The target was a nitroreductase family protein from Cetobacterium. The site on it was made mostly of loops, with a few strand and helix residues alongside, and the binder was a nanobody. Everything we say here about structures and binding comes from computational prediction, with nothing measured.

The target sequence was: MLNELLIKTRSHRTFDSTEIDIETLESLINAAHLGGSARNSQTLRYTLVSSQSLCHKIFPHTAWAGAIPWSPTLEEGPKAYILISTLKENLLSPITLGIDIGIACQNILLKATELGFGGCLIGAFNKLDVSKTLDLDMDTYNPQILVALGKPTDKVILTKGNIGNLKYHRDVEENVHYVPKLSLETLILKKF

The starting nanobody, numbered sequentially rather than by an antibody scheme, was: QVQLVESGGGLVQAGGSLRLSCAASGRTSGIFLMGWYRQAPGKQRELVAAISRNGATNYGDFVKGRFTISRGNAKNTVYLQMNSLSVEDTAVYYCAAYVQVGEGGGGWDGEAEEYWGQGTQVTVSS

This is the structural model for those sequences.
């Protein structure tokens, strides 16, 4: 159930041609909104992108898998995006805002996985050009992160990692992404 | 750090052509996008053209096929070929580079830093 979703919810970087309709994207925002926010401030705002022409305009302004010399092609790329923005007038510290964004993003990815989709969080994108493409009122809103979405075609495998070796690796021929994870023993400092 | 140096600006008659060049140096390995922006007096900076690492391009609406962005193969250099220039194209043209930064995320894909050149003046006379 929940543990199954946590295992299945990976960052996927190639997708098939299956489109995601607006109603499905709205359900992802409902999942995000059910998450907690600092002081119940609810400063996040969402731009939903299901249009394939807009997805194609966004894609060149994104970067993928920066630690390896690989990136998806346009055809393999996302079939939907969510641009997460904040109100410029928000009073949250950068750390507190980051926590709110992280909660929203993880809920979006969990819900997408439950529905048979998947995605990847993208911080490496041209905020000015993507915001202009999506007609974001940048006098009122600050763009923060882009959530790329589609029906995954790559596999993501968790491997055993240690502190000195946590770098991910991608087998481009097999379209498999390997992500080292530390053991629970390493992560838990103390038990009382 | 990335340093950007523009060249090729100047004075040109309406209907003429000009070719801008921008060379990136420094820590260029993470550059995923380079582009040209312009700012005329009293106006906001606007996108002219951008080109990704994979060669995908995006142009501002006002370009209407008159300008072409291209990228040098072995160098972090981009060019802007500007044809059919009009007085409305008079502006300072800035090169920008967007660099993916971060230690490599298994769970998400990094952040971007942006770098700007000093700008080069393009003046189109009637």
């Amino acid at each position: 159930m929940l543990n199954e979703l946590l295992i299945k919810t990976r960052s996927h970087r190639t997708f098939d041609s299956t489109e995601i309709d607006i109603e499905t994207l709205e359900s992802l925002i409902n999942a995000a909104h059910l998450g907690g926010s600092a002081r119940n401030s609810q400063t996040l705002r969402y731009t939903l992108v299901s249009s394939q022409s807009l997805c194609h305009k966004i894609f060149p302004h994104t970067a993928w898998a920066g630690a390896i010399p690989w990136s998806p092609t346009l055809e393999e790329g996302p079939k939907a995006y969510i641009l997460i923005s904040t109100l410029k007038e928000n009073l949250l510290s950068p750390i507190t805002l980051g926590i709110d964004i992280g909660i929203a993003c993880q809920n979006i990815l969990l819900k997408a996985t439950e529905l048979g989709f998947g995605g990847c969080l993208i911080g490496a994108f041209n905020k000015l050009d993507v915001s202009k493409t999506l007609d974001l009122d940048m006098d009122t809103y600050n763009p923060q992160i882009l959530v790329a979405l589609g029906k995954p075609t790559d596999k993501v495998i968790l491997t055993k990692g240690n502190i000195g070796n946590l770098k991910y690796h991608r087998d481009v021929e097999e379209n498999v992404h390997y992500v080292p994870k530390l053991s629970l023993e390493t992560l838990i400092l103390k038990k009382f | 750090q990335v340093q950007l140096v523009e060249s090729g600006g100047g004075l040109v008659q309406a209907g003429g052509s000009l070719r801008l060049s921008c060379a990136a140096s420094g820590r260029t390995s993470g550059i995923f996008l380079m582009g040209w922006y312009r700012q005329a007096p009293g106006k906001q900076r606007e996108l002219v053209a951008a080109i990704s690492r994979n060669g995908a391009t995006n142009y501002g609406d006002f370009v209407k096929g008159r300008f072409t962005i291209s990228r040098g193969n072995a160098k972090n250099t981009v060019y802007l070929q500007m044809n059919s220039l009009s007085v409305e194209d008079t502006a300072v043209y800035y090169c920008a580079a967007y660099v993916q930064v971060g230690e490599g995320g298994g769970g998400w894909d990094g952040e971007a830093e942006e770098y700007w050149g000093q700008g080069t003046q393009v003046t189109v006379s009637s």

At the outset, the nanobody's CDR1 lay against target residues including Ala63 and Phe125, and CDR2 met Pro60 and His61. The long CDR3 reached the target's Arg13 and the stretch from Leu121 to Asn126, while framework Tyr37 hydrogen-bonded to target Asn126 and Asp129. Each new design was made from the best design so far and compared with it.

The first design combined F32N in CDR1 with G105Q in CDR3, and the pair was predicted to be tolerated, without advantage. Phe32 had rested on target Thr62, Ala63, Ala124 and Phe125, whereas asparagine kept only Ala63. Position 105 lost its backbone hydrogen bond to target Arg13. New packing elsewhere, including binder Arg53 on target Pro69, may have compensated. The starting design stayed.

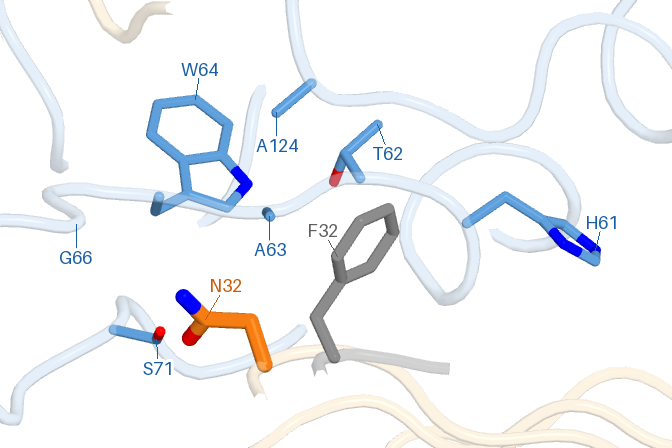
F32N is shown with the old side chain in gray, the new one in orange, and target residues including Thr62, Ala63 and Ala124 in blue. Throughout, dashed lines are the polar contacts of just the one model drawn; the description keeps to bonds found in a majority of the models.

With Q100L and G105S, both in CDR3, predicted affinity rose. Leu100 kept glutamine's contact with target Ala63 but gave up Gly66 and Ala124. Ser105 preserved the backbone bond to target Arg13 and added packing against Trp64. Perhaps a small side chain filled space that glycine had left empty, though either swap could have been responsible. Binder Asp109 lost its salt bridge to target Arg13, yet this became the best design so far.

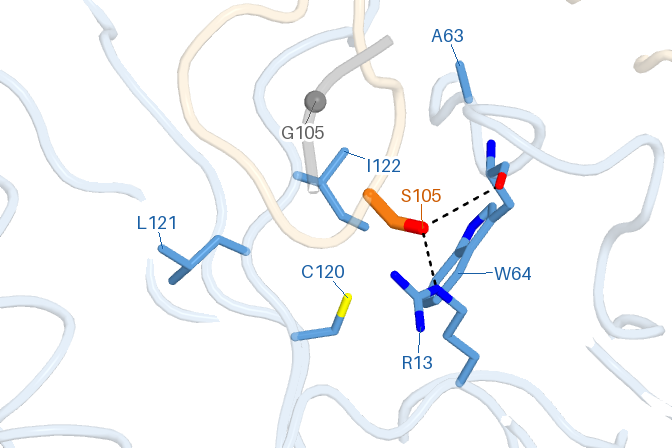
G105S appears near target Arg13, Trp64 and Leu121, with the old binder laid onto the new pose.

Next came A50L in CDR2 and G110H in CDR3, which together were predicted to be severely damaging. Ala50 had only grazed target His61, as had Gly110 the target's Gly123 and Ala124. The variant could not be placed reliably, so crowding by the larger side chains is only a guess. Neither swap was kept.

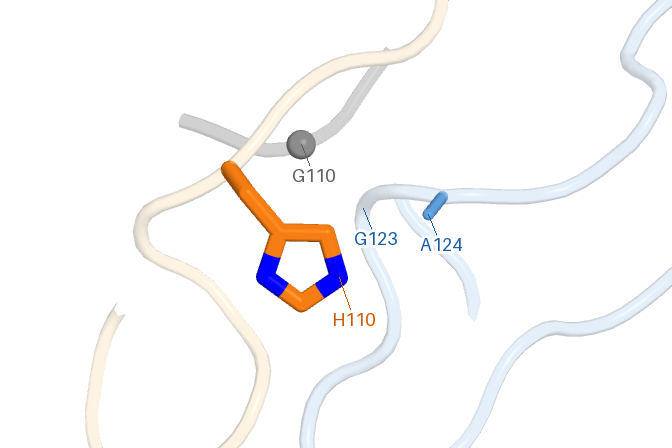
G110H is shown beside target Gly123 and Ala124.

For A56G in CDR2 with G107D in CDR3, the predicted effect was strongly negative. Ala56 had sat against target Phe59 and Pro60, and glycine removed its methyl group. Gly107 had skimmed target Leu121 and Gly123, neighbors offering no partner for a charge. Either change might have hurt, but no dependable structure emerged, and the design was dropped.

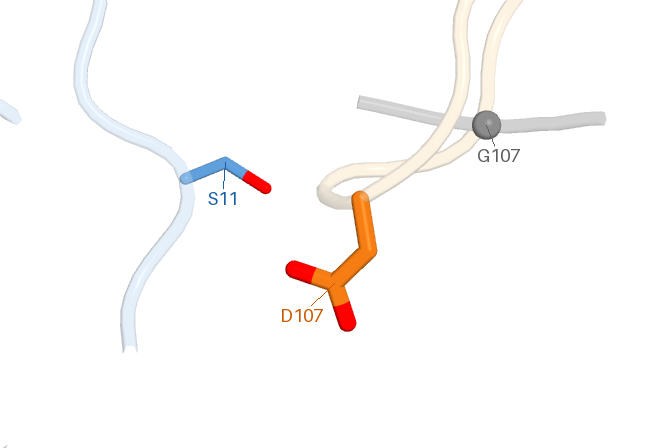
G107D appears near target Ser11, with the variant laid onto the earlier design's pose.

Another design paired G107D with L100F, also in CDR3, and predicted affinity fell sharply. The binder shifted, with Phe100 lying on target Gly66 and Ala124 instead of Ala63. Asp107 formed a backbone hydrogen bond to target Ser11 and a salt bridge with Lys181. Those contacts look attractive and don't explain the result, although the repeated loss with aspartate casts suspicion on it. Both swaps were discarded.

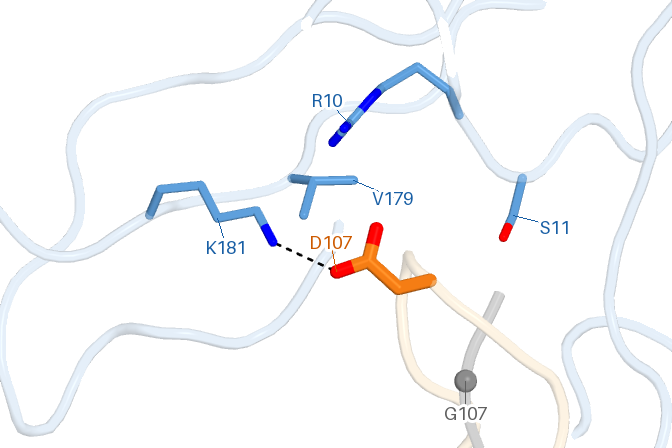
G107D is drawn with target Ser11 and Lys181, the old binder laid onto the new pose.

The CDR3 swaps G107Y and E111I were expected to reduce affinity greatly. Both original residues had made only glancing contact around target Gly123, and the variant had no trustworthy placement. Every replacement of Gly107 had now accompanied a large loss, suggesting that the loop needed glycine's small size or backbone freedom there. The best design so far was unchanged.

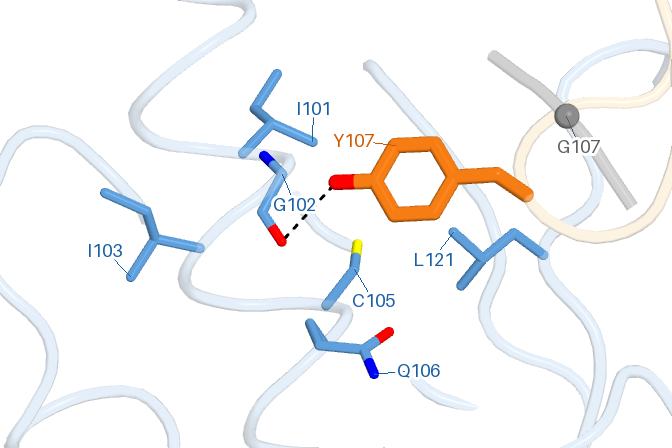
G107Y is shown among target Ile101, Gly102, Gln106 and Leu121.

G106L and A112Q, again in CDR3, were predicted to be very harmful. Gly106 had made a backbone-to-backbone hydrogen bond with target Leu121, a strand residue, and Ala112 had nestled against target Ala124 and Phe125. Such close approaches may leave little room for longer side chains, though the new complex was too uncertain to check. This pair was set aside.

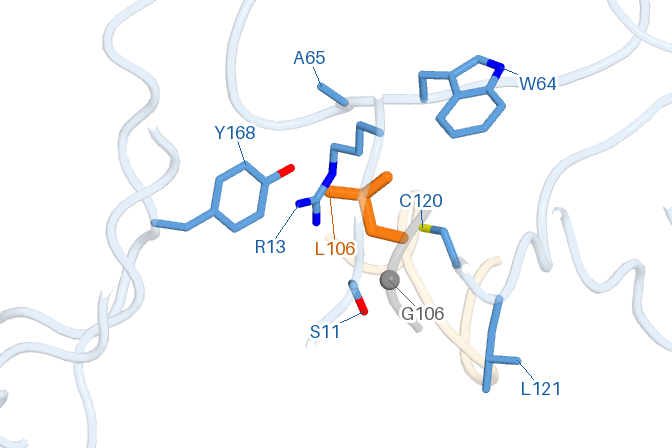
G106L is shown with target Arg13, Trp64 and Leu121.

When L33Q in CDR1 was joined by Y98T in CDR3, predicted affinity fell steeply. Leu33 had leaned on target Pro60 and His61; glutamine left Pro60 and hydrogen-bonded to His61 and Asp129. Thr98 retained tyrosine's contacts with target Asn126. But the binder moved, and CDR2 lost contacts with target Lys57, Phe59 and Pro72. The new hydrogen bonds may have come at the expense of the wider fit, and neither swap went forward.

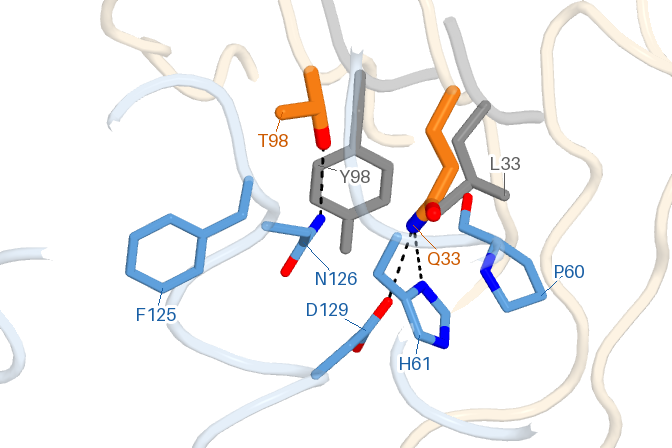
L33Q and Y98T appear with target Pro60, His61, Asn126 and Asp129.

The design with F32K in CDR1 and E111T in CDR3 had a strongly negative predicted effect. Phe32 had covered target His61, Thr62, Ala63 and Phe125, while Glu111 had hardly engaged the target. No reliable arrangement was found, and the design was discarded. Since asparagine had been tolerated at 32, charge on this largely nonpolar patch may have mattered more than losing the ring, or the fault may have lain in replacing Glu111.

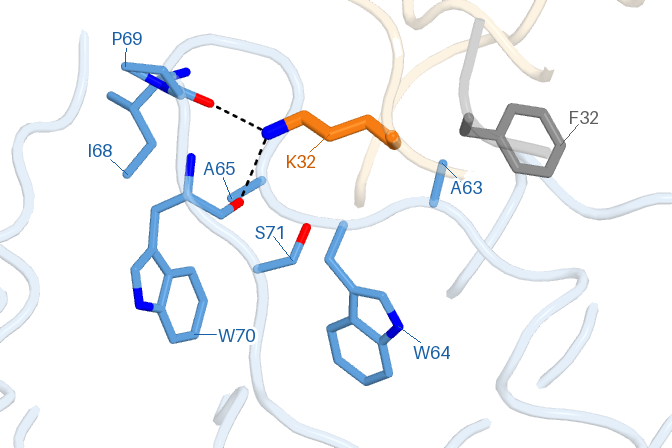
F32K is drawn near target Ala63, Trp64 and Trp70.

Two prolines then entered CDR3, E103P and A112P, and were predicted to be highly damaging. Glu103 had hydrogen-bonded to and rested on target Tyr168, and Ala112 had touched target Ala124 and Phe125. Proline restricts the backbone and removes its amide hydrogen, so the loop may have been distorted, but there was no credible structure to inspect. Neither was retained.

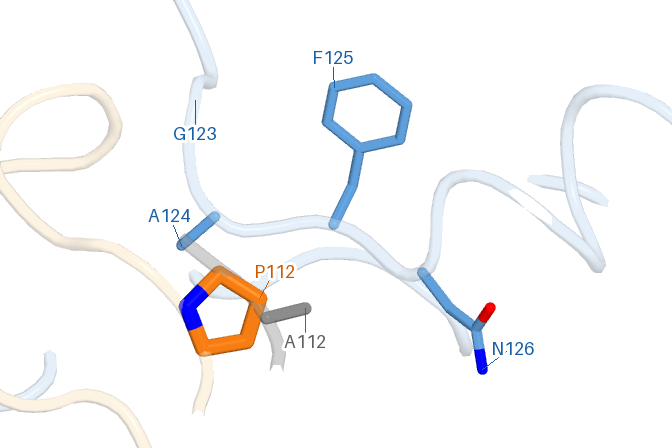
A112P is shown beside target Ala124, Phe125 and Asn126.

N58D in CDR2 and W108Y in CDR3 were expected to enhance affinity greatly. Asn58 had already touched target Lys57 and hydrogen-bonded to His61. Aspartate, nearly the same shape, kept both and added a salt bridge to Lys57, while binder Asp61 lost its own bridge to that lysine. The backbone of binder Tyr59 also gained a bond to Lys57. Tyr108 kept tryptophan's contact with target Leu121 and reached Ile145. Charge pairing and a better-fitting ring may both have contributed, and this became the best design so far.

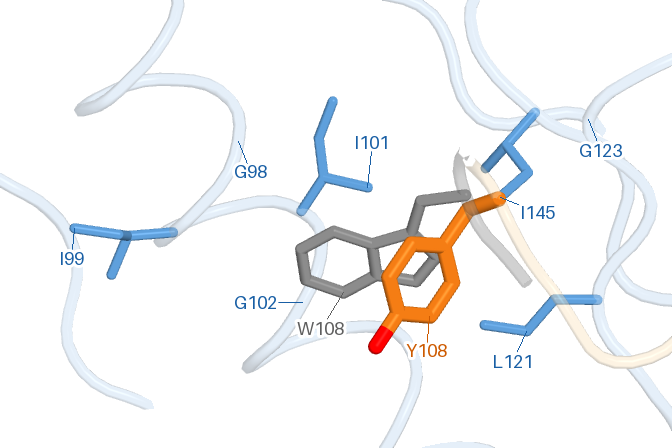
W108Y appears among target Gly102, Leu121 and Ile145.

On that background, L33M in CDR1 and Y98F in CDR3 were predicted to be helpful. Met33 only brushed target Pro60 and His61, where leucine had packed, while neighboring binder Phe32 gained contact with His61. Phe98 stayed against target Asn126. Tyr98 had already lost its hydrogen bond there, so its hydroxyl may have been dispensable, but the contacts don't clearly explain the gain. Both swaps were carried forward.

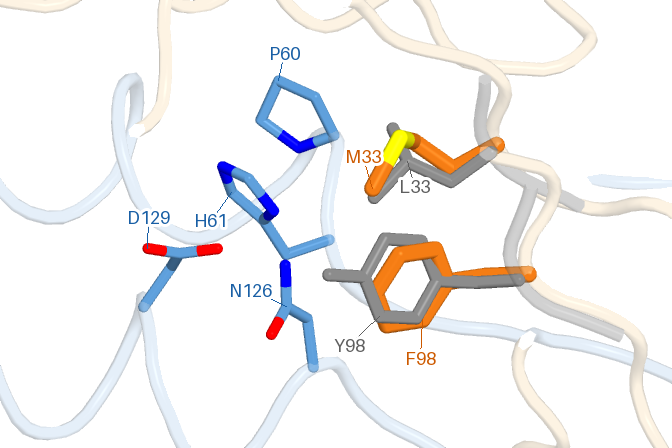
L33M and Y98F are shown with target Pro60, His61 and Asn126.

With D58Y in CDR2 and Y108F in CDR3, predicted affinity fell a long way. Tyr58 lay on target Pro60, giving up the salt bridge to Lys57 and the hydrogen bond to His61. Phe108 packed against target Leu121, which Tyr108 by then only grazed. The binder shifted, and CDR2 also lost target Phe59 and Pro72. Losing aspartate's polar contacts seems the likelier cause, and the design was not kept.

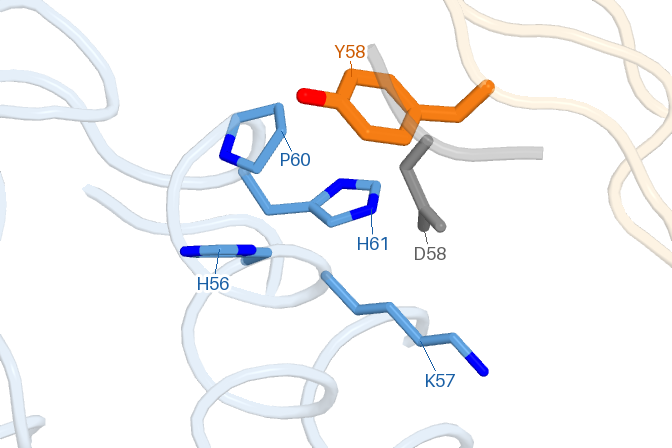
D58Y is drawn with target Lys57, Pro60 and His61.

M33L in CDR1 and S105G in CDR3 restored two starting residues, and the predicted effect was negative. Leu33 regained its packing on target Pro60 and His61. Ser105, however, had been hydrogen-bonding to target Arg13 and the backbone of Trp64, and glycine kept only faint contacts. Binder Gly106 also lost its bond to target Leu121. This suggests that serine helped hold the loop in place, and Met33 and Ser105 stayed.

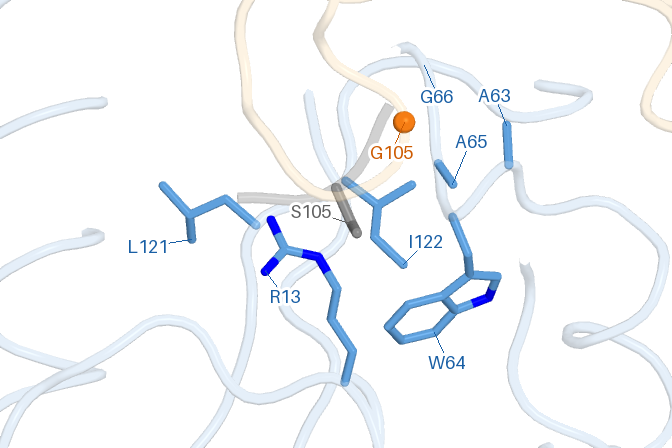
S105G appears near target Arg13, Trp64 and Ala65.

The CDR3 swaps E103H and G104S were predicted to be harmless but brought no gain. His103 lost glutamate's contacts with target Gly66 and Tyr168, and Ser104 lost glycine's backbone bond to target Gly123. Binder Gly107 picked up a bond to Gly123 instead, so the loop may have compensated by rearranging. The best design so far stood.

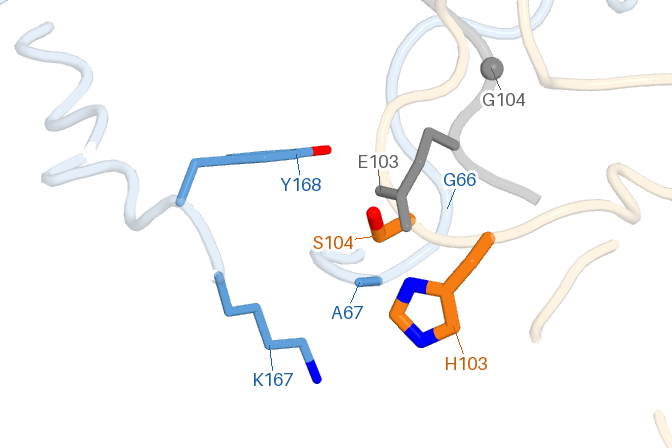
E103H and G104S are shown near target Gly66, Ala67 and Tyr168, with the old binder laid onto the new pose.

The best design overall therefore carried L33M, N58D, Y98F, Q100L, G105S and W108Y. Its predicted affinity was far above that of the start, and its interface was modelled with confidence.

Its sequence was: QVQLVESGGGLVQAGGSLRLSCAASGRTSGIFMMGWYRQAPGKQRELVAAISRNGATDYGDFVKGRFTISRGNAKNTVYLQMNSLSVEDTAVYYCAAFVLVGEGSGGYDGEAEEYWGQGTQVTVSS

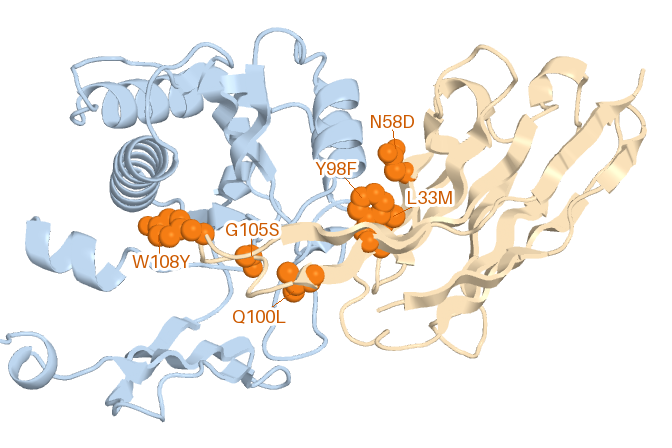
The whole final complex is shown with the target in pale blue, the binder in pale orange, and side chains that differ from the start as orange spheres.

So what did this target want from a binder? The swaps always came in pairs, which makes each single preference an inference. In CDR2, the predictions favored a short acidic side chain at 58, facing target Lys57 and His61, with Ala56 against target Phe59 and Pro60. Nearby, they favored methionine at 33 together with phenylalanine at 98. Binder Phe32 covered the patch around target Ala63, and Tyr37, never varied, bonded to target Asn126 and Asp129.

In CDR3, they favored leucine at 100, a small hydrogen-bonding serine at 105 beside target Arg13 and Trp64, and tyrosine at 108. Glycines at 106, 107 and 110 and alanine at 112 seemed best left alone, as did Glu111. The things to avoid, on these predictions, were lysine at 32, a bulky ring at 58, glutamine at 33 with threonine at 98, and prolines or added bulk where CDR3 ran close to the target's backbone.